A surface that mixes acidic side chains, basic side chains and small hydrophobic patches poses an awkward chemical problem: a binder has to cover the nonpolar parts without stranding a charge or pressing like charges together. The surface here belongs to a CheY-like response regulator from Methanocella, and the sequence may represent one domain of the protein. All structures and binding outcomes below come from computer models, not from measurement.

Target sequence: MPMIECSPACRVGIAIVEDEKELVKVYEKAFSRRKIEICFIAYDGLEAVKLYLSCTPRPHAVLMDYRLPIMNGLEATSEIKKIDPEAKVIFLSADVSVRDDAMKAGAFAFLKKPASLKEILDTVQKALGRIPAV

The first baseline is a helical minibinder of 78 residues: MSEEEYRREREEFDEMANKILTLLELLSELAHSSKAKAMVKILLRKVERVERSPNPESVNAIKAEVVQMLAQFLDDIQ

In silico complex, binder last:
Amino acid sequence: MPMIECSPACRVGIAIVEDEKELVKVYEKAFSRRKIEICFIAYDGLEAVKLYLSCTPRPHAVLMDYRLPIMNGLEATSEIKKIDPEAKVIFLSADVSVRDDAMKAGAFAFLKKPASLKEILDTVQKALGRIPAV
Amino acid sequence: MSEEEYRREREEFDEMANKILTLLELLSELAHSSKAKAMVKILLRKVERVERSPNPESVNAIKAEVVQMLAQFLDDIQ
């Protein structure tokens, strides 16, 4: 096999961007049970952008919390979409007023917190192409 | 306290409360035992009380209880 080409179609797993470490632990358990690989974990928006830029292959989807230190999820989504216009960012926020901004920034989906585990997993599976998006 | 300081504290409270609620929602779906489910229910009621009369110390105390419960749940949710 030749070296993997630098192709946006070459993707592995998901990324999690969440500053609450306990919530990350629960996400890790939930995704592990479903055999969903975690490409990287970032605890702030700037770290997420840096990890996304250097990650090869890119994740299939990014679970992006809105309220993050240093760089919030809206800013991070915008930066990731500049790096990779095909990125599938699943945006999570308790503040529904940012929904339009998140979609304009290029988010794949918007989930209102608190989101059920079923909602999160279904949306991740849609982003992975395992379930139809519509 | 200044108006900016109050606004910052309120935003921090709302952020922490929403993360605690998200965590509890996920734990309620992962809990298998009746003990674990009862603990989640108790903590949800505590969060509802603090939302009606918010202060940072009450939210931090609830977060500490949730972290302790998560430690107990790691074997249960495996």

This design has no dependable modelled position on the target, so none of its contacts can be assigned. Each variant is built on the baseline, meaning the best design so far, and compared with it.

The first variant has serine in place of Thr22, in the binder's first helix. The change seems to hurt predicted binding. Serine keeps the hydroxyl and gives up a methyl group, but neither design docks convincingly, so the loss cannot be traced to a contact.

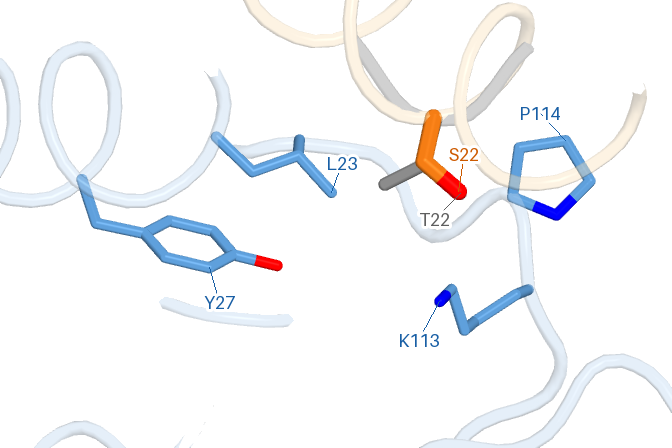
Serine in place of binder Thr22 near target Leu23, Tyr27, Lys113 and Pro114, with the old side chain gray, the new one orange and target residues blue. Each close-up shows one of several predicted models, with close polar atoms joined by dashes; the description keeps to bonds found in a majority of the models.

Arginine in place of Glu15 reverses a charge earlier in the same helix. Predicted affinity goes down. The placement is still uncertain, and no pairing can be identified for either side chain.

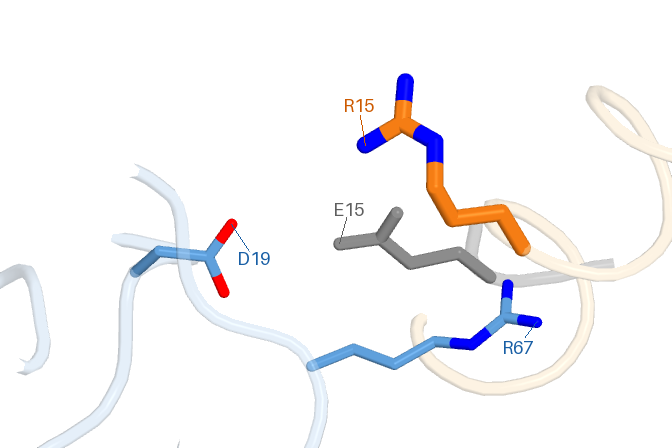
Arginine in place of binder Glu15, with target Asp19 and Arg67.

Phenylalanine in place of Leu23 puts an aromatic ring on the first helix. With this mutation, binding is likely to be poorer. The extra hydrophobic bulk does not settle the binder onto the target, and the baseline stands.

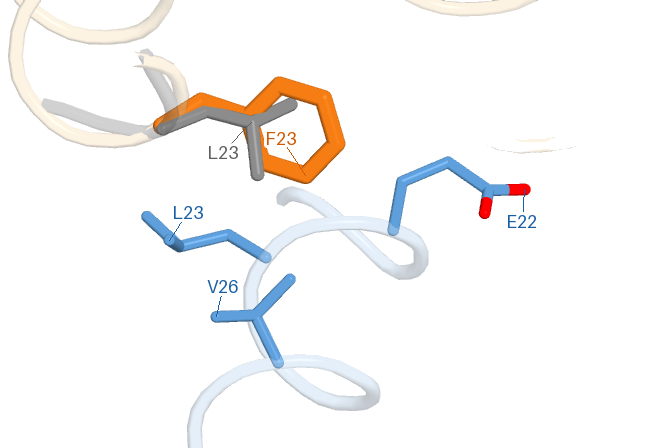
Phenylalanine in place of binder Leu23, with target Glu22, Leu23 and Val26.

One variant combines arginine in place of Lys19 and alanine in place of Leu21, both in the first helix, with glutamate in place of Gln78 at the binder's tail. The set seems to hurt modelled binding. No reliable complex forms, and the effects of the mutations cannot be separated.

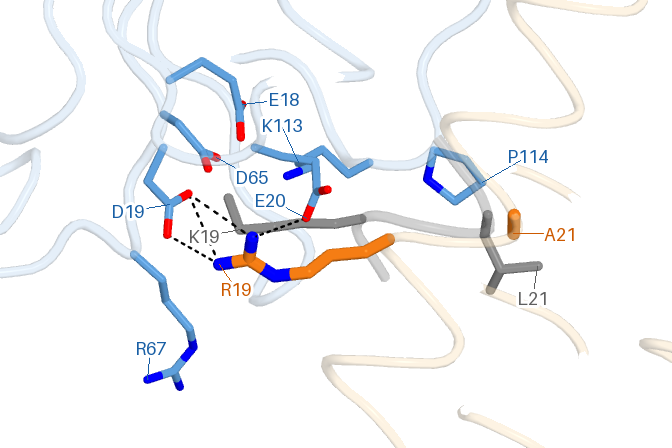
Arginine in place of binder Lys19 and alanine in place of Leu21, with target residues including Asp19, Asp65, Lys113 and Pro114.

Asparagine in place of Gln78 shortens the terminal side chain while keeping its amide. The affinity prediction falls. The binder remains poorly located, leaving no structural explanation.

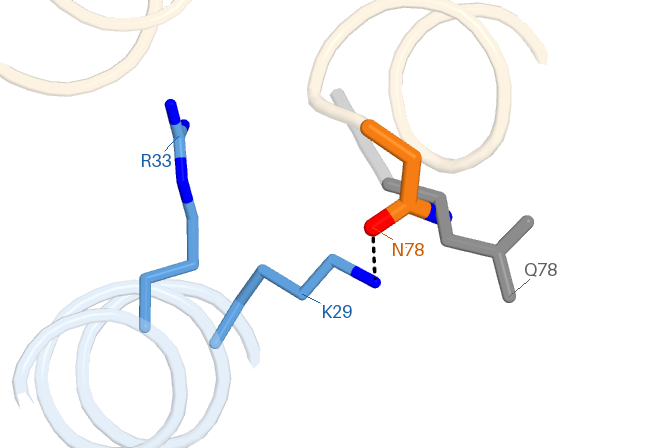
Asparagine in place of binder Gln78, with target Lys29 and Arg33.

In the binder's third helix come aspartate in place of Lys63 and isoleucine in place of Leu70, along with tyrosine in place of Gln78. If these are made together, binding is expected to be poorer. A charge reversal, a shift in branching and a new ring arrive at once, with no trustworthy interface to tell them apart.

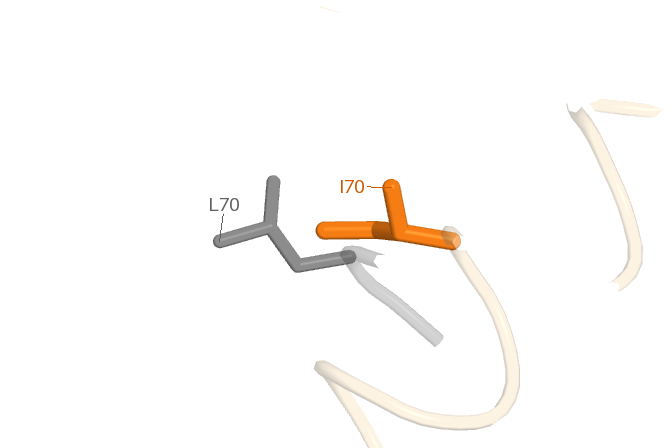
Isoleucine in place of binder Leu70, with the old binder laid onto the new pose and no target residue near enough to draw.

Phenylalanine in place of Leu23 returns, joined in the first helix by leucine in place of Glu29 and alanine in place of Leu30. The combination seems to hurt predicted binding. Redistributing hydrophobic surface in this way leaves the docking unresolved.

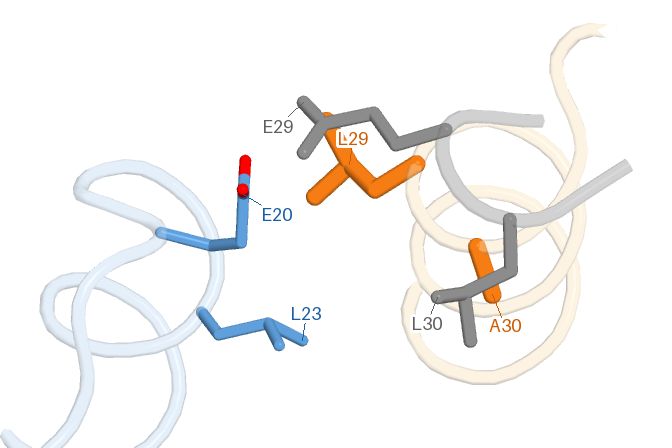
Leucine in place of binder Glu29 and alanine in place of Leu30, with target Glu20 and Leu23 and the old binder laid onto the new pose.

Isoleucine in place of Glu29 trades an acid for a branched hydrocarbon. Computed affinity drops. Both variants with a nonpolar residue here fare worse, which may suggest a preference for a polar one, though neither supplies contacts to support that. The starting design remains the baseline.

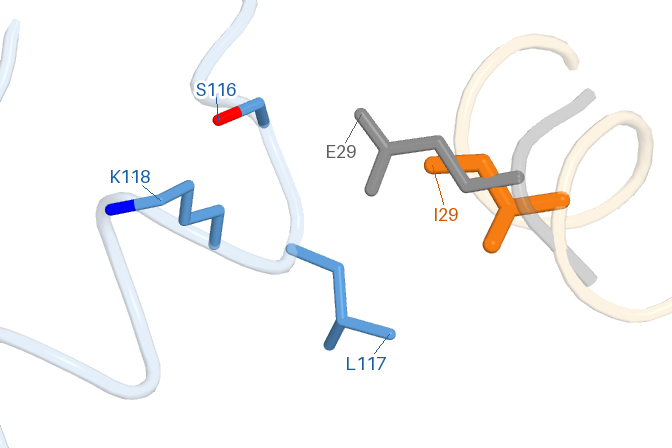
Isoleucine in place of binder Glu29, with target Ser116, Leu117 and Lys118.

Glutamate in place of Asn18 adds a negative charge to the first helix. With this mutation, binding is likely to be better, and the model now gives a credible complex. Binder Glu18 rests against target Ala94 and Lys113 and forms a salt bridge with the lysine, although it also lies near the like charge of target Asp65. An acid beside that lysine plausibly helps fix the helix in position. This variant becomes the baseline.

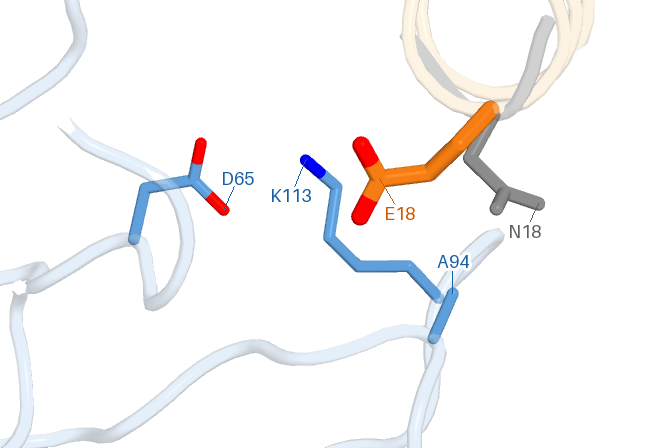
Glutamate in place of binder Asn18, with target Asp65, Ala94 and Lys113.

Lysine in place of Glu15 alters a first-helix residue that now lies against target Arg67 and forms a salt bridge with it. The change seems to hurt predicted binding, and the placement becomes uncertain again. Lysine probably turns attraction to the arginine into repulsion, a reading that also fits the earlier result with arginine at this position.

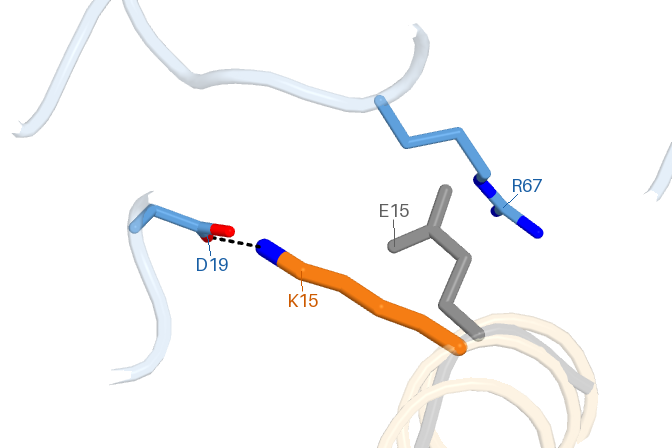
Lysine in place of binder Glu15, with target Asp19 and Arg67.

Glutamate in place of Lys19 reverses another charge in that helix. The binder's lysine forms salt bridges with target Glu18, Asp19 and Asp65 and a hydrogen bond to the backbone of target Arg67, while sitting close to target Lys113. Predicted affinity falls sharply, and no dependable docking survives. The likely cause is that an acid would face a cluster of acids, with nothing left to offset their charge. The baseline keeps Lys19.

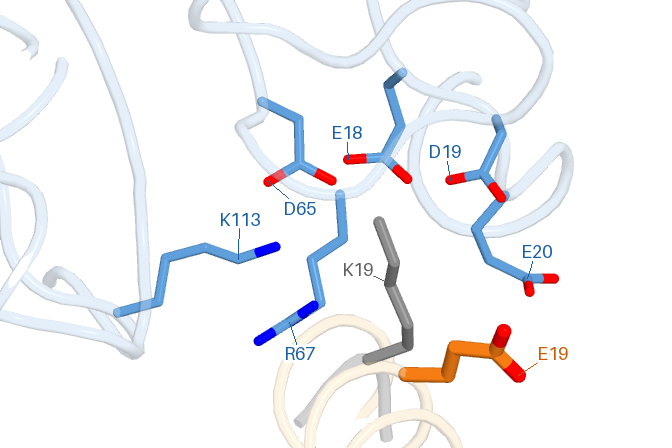
Glutamate in place of binder Lys19, laid onto the earlier design's pose, with target residues including Glu18, Asp19, Glu20 and Asp65.

The next variant has isoleucine in place of Leu23, arginine in place of Glu25 and isoleucine in place of Leu70. In the baseline, binder Leu23 touches target Glu22, Leu23 and Val26, binder Glu25 touches target Pro114, and binder Leu70, from the third helix, touches target Glu22 and Val26. If all three are made, binding is expected to be better.

Binder Ile23 gives up the Val26 contact, while Ile70 keeps the partners that leucine had. Arg25 lies along target Pro114, Ala115 and Ser116 and donates a hydrogen bond to the proline's backbone. The backbone of binder Leu30 also gains a hydrogen bond to target Arg33. Arginine's reach and hydrogen-bond donors seem suited to the exposed target loop, but no variant isolates its contribution. All three mutations enter the baseline.

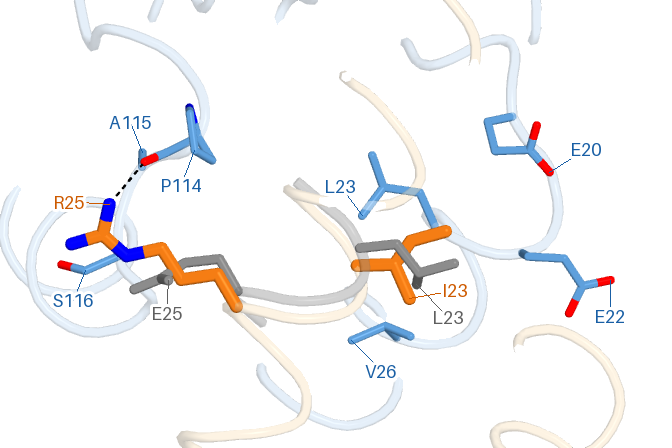
Isoleucine in place of binder Leu23 and arginine in place of Glu25, with target residues including Glu22, Leu23, Val26, Pro114 and Ser116.

Aspartate in place of Glu18 shortens the binder acid that touches target Ala94 and pairs with target Lys113. The change seems to do little to predicted binding. Aspartate keeps the Ala94 contact but loses the salt bridge, while binder Leu21 and Thr22 gain contact with target Pro114. That packing may compensate, or a nearby negative charge may be enough without a direct pair. Glu18 stays.

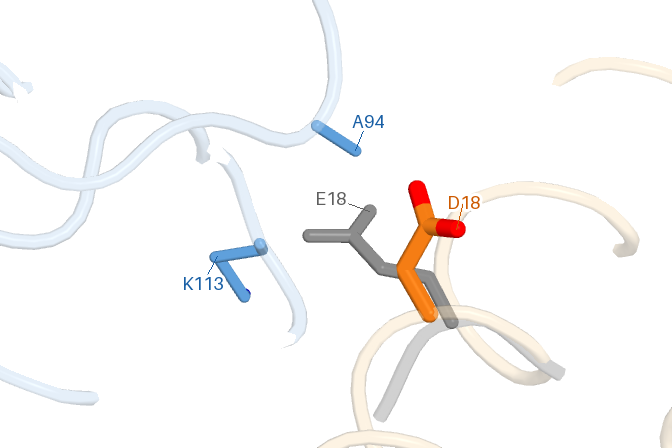
Aspartate in place of binder Glu18, with target Ala94 and Lys113.

Valine in place of Ile23 comes with glutamine in place of Leu30 and aspartate in place of Gln78. Binder Ile23 sits against target Glu22 and Leu23, and Gln78 only grazes target Lys29. Binder Leu30, in the first helix, contacts target Ala30, Arg33 and Leu117, with its backbone hydrogen-bonded to the arginine. Modelled affinity drops steeply, and the complex is no longer well defined. Shrinking one hydrophobic side chain and making another polar could weaken the packing, although the new terminal acid may also contribute. None is kept.

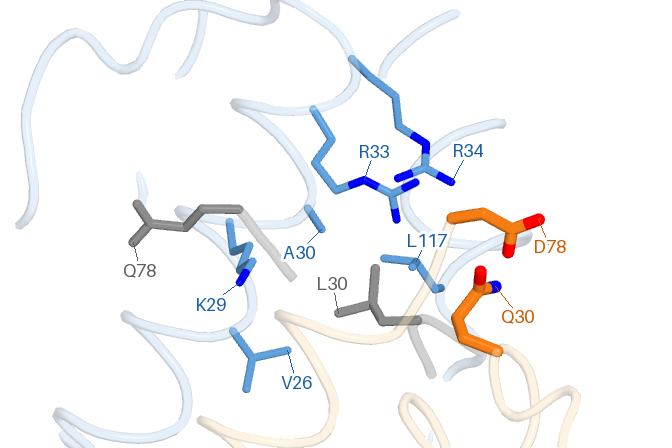
Glutamine in place of binder Leu30 and aspartate in place of Gln78, with target residues including Lys29, Ala30, Arg33 and Leu117.

Methionine in place of Leu27 puts a flexible, unbranched side chain where the first helix rests on target Val26. With this mutation, binding is likely to be much better. Methionine itself makes only slight contact with the valine, so its own packing does not explain the gain.

Elsewhere, binder Leu26 gains contact with target Ser116, and binder Asp75 forms a salt bridge with target Lys29 and a backbone hydrogen bond to target Arg33. Binder Leu30 lets go of target Ala30 and Arg33. Methionine may allow the helices to settle differently, bringing the end of the third helix against these basic residues. This variant is the new baseline.

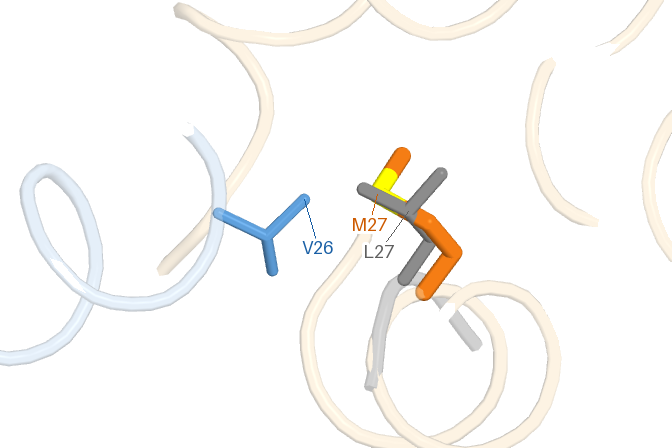
Methionine in place of binder Leu27, with target Val26.

Arginine in place of Lys19 is now tried alone. The binder's lysine pairs with target Glu18, Asp19 and Asp65, touches target Glu20 and lies near target Lys113. The change seems to leave predicted binding about the same. Arginine pairs with target Asp19 and Glu20 instead, and binder Ile23 gains contact with Glu20. Binder Glu18 loses both its packing on target Lys113 and its unfavorable closeness to Asp65. Positive charge appears to matter more here than the exact partners, and the baseline retains lysine.

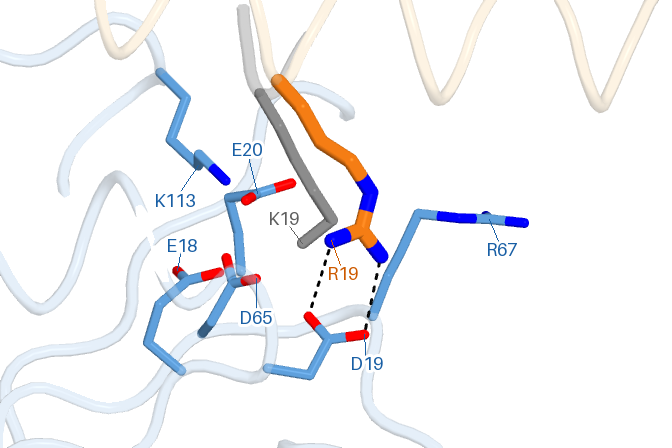
Arginine in place of binder Lys19, with target residues including Glu18, Asp19, Glu20 and Asp65.

The best design overall carries Glu18, Ile23, Arg25, Met27 and Ile70. It has a confidently modelled interface and is predicted to bind far better than the starting design.

Final sequence: MSEEEYRREREEFDEMAEKILTILRLMSELAHSSKAKAMVKILLRKVERVERSPNPESVNAIKAEVVQMIAQFLDDIQ

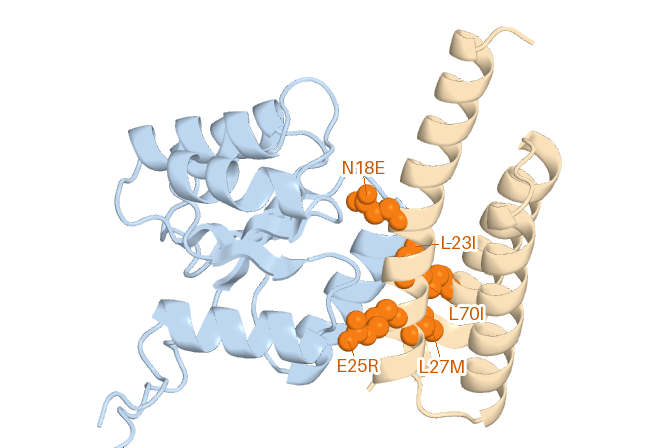
The whole final complex, with the target pale blue, the binder pale orange and side chains that differ from the start as orange spheres.

Against this target, the predictions favor a first helix whose charges alternate to match the surface: an acid at binder position 15 for target Arg67, an acid of either length at 18 near target Lys113, and lysine or arginine at 19 for the acidic cluster around target Asp19. Further along, binder Thr22, Ile23, Leu26 and Leu30 cover a patch that includes target Leu23, Val26, Tyr27, Pro114 and Leu117. Binder Arg25 and Glu29 hydrogen-bond to the target backbone at Pro114 and at Leu117 and Lys118, respectively. Methionine is favored over leucine at 27, apparently for an indirect reason.

The third helix and tail complete the modelled interface, though their roles are less directly tested. Binder Lys63 pairs with target Glu20 and binder Asp75 with target Lys29, while binder Val67, Ile70, Leu74 and Ile77 supply nonpolar contacts along the target helix from Glu22 to Ala30. The predictions argue most clearly against an acid at binder position 19 or a base at 15. More tentatively, they discourage phenylalanine at 23, a nonpolar residue at 29, and thinning the hydrophobic contacts at 23 and 30 together.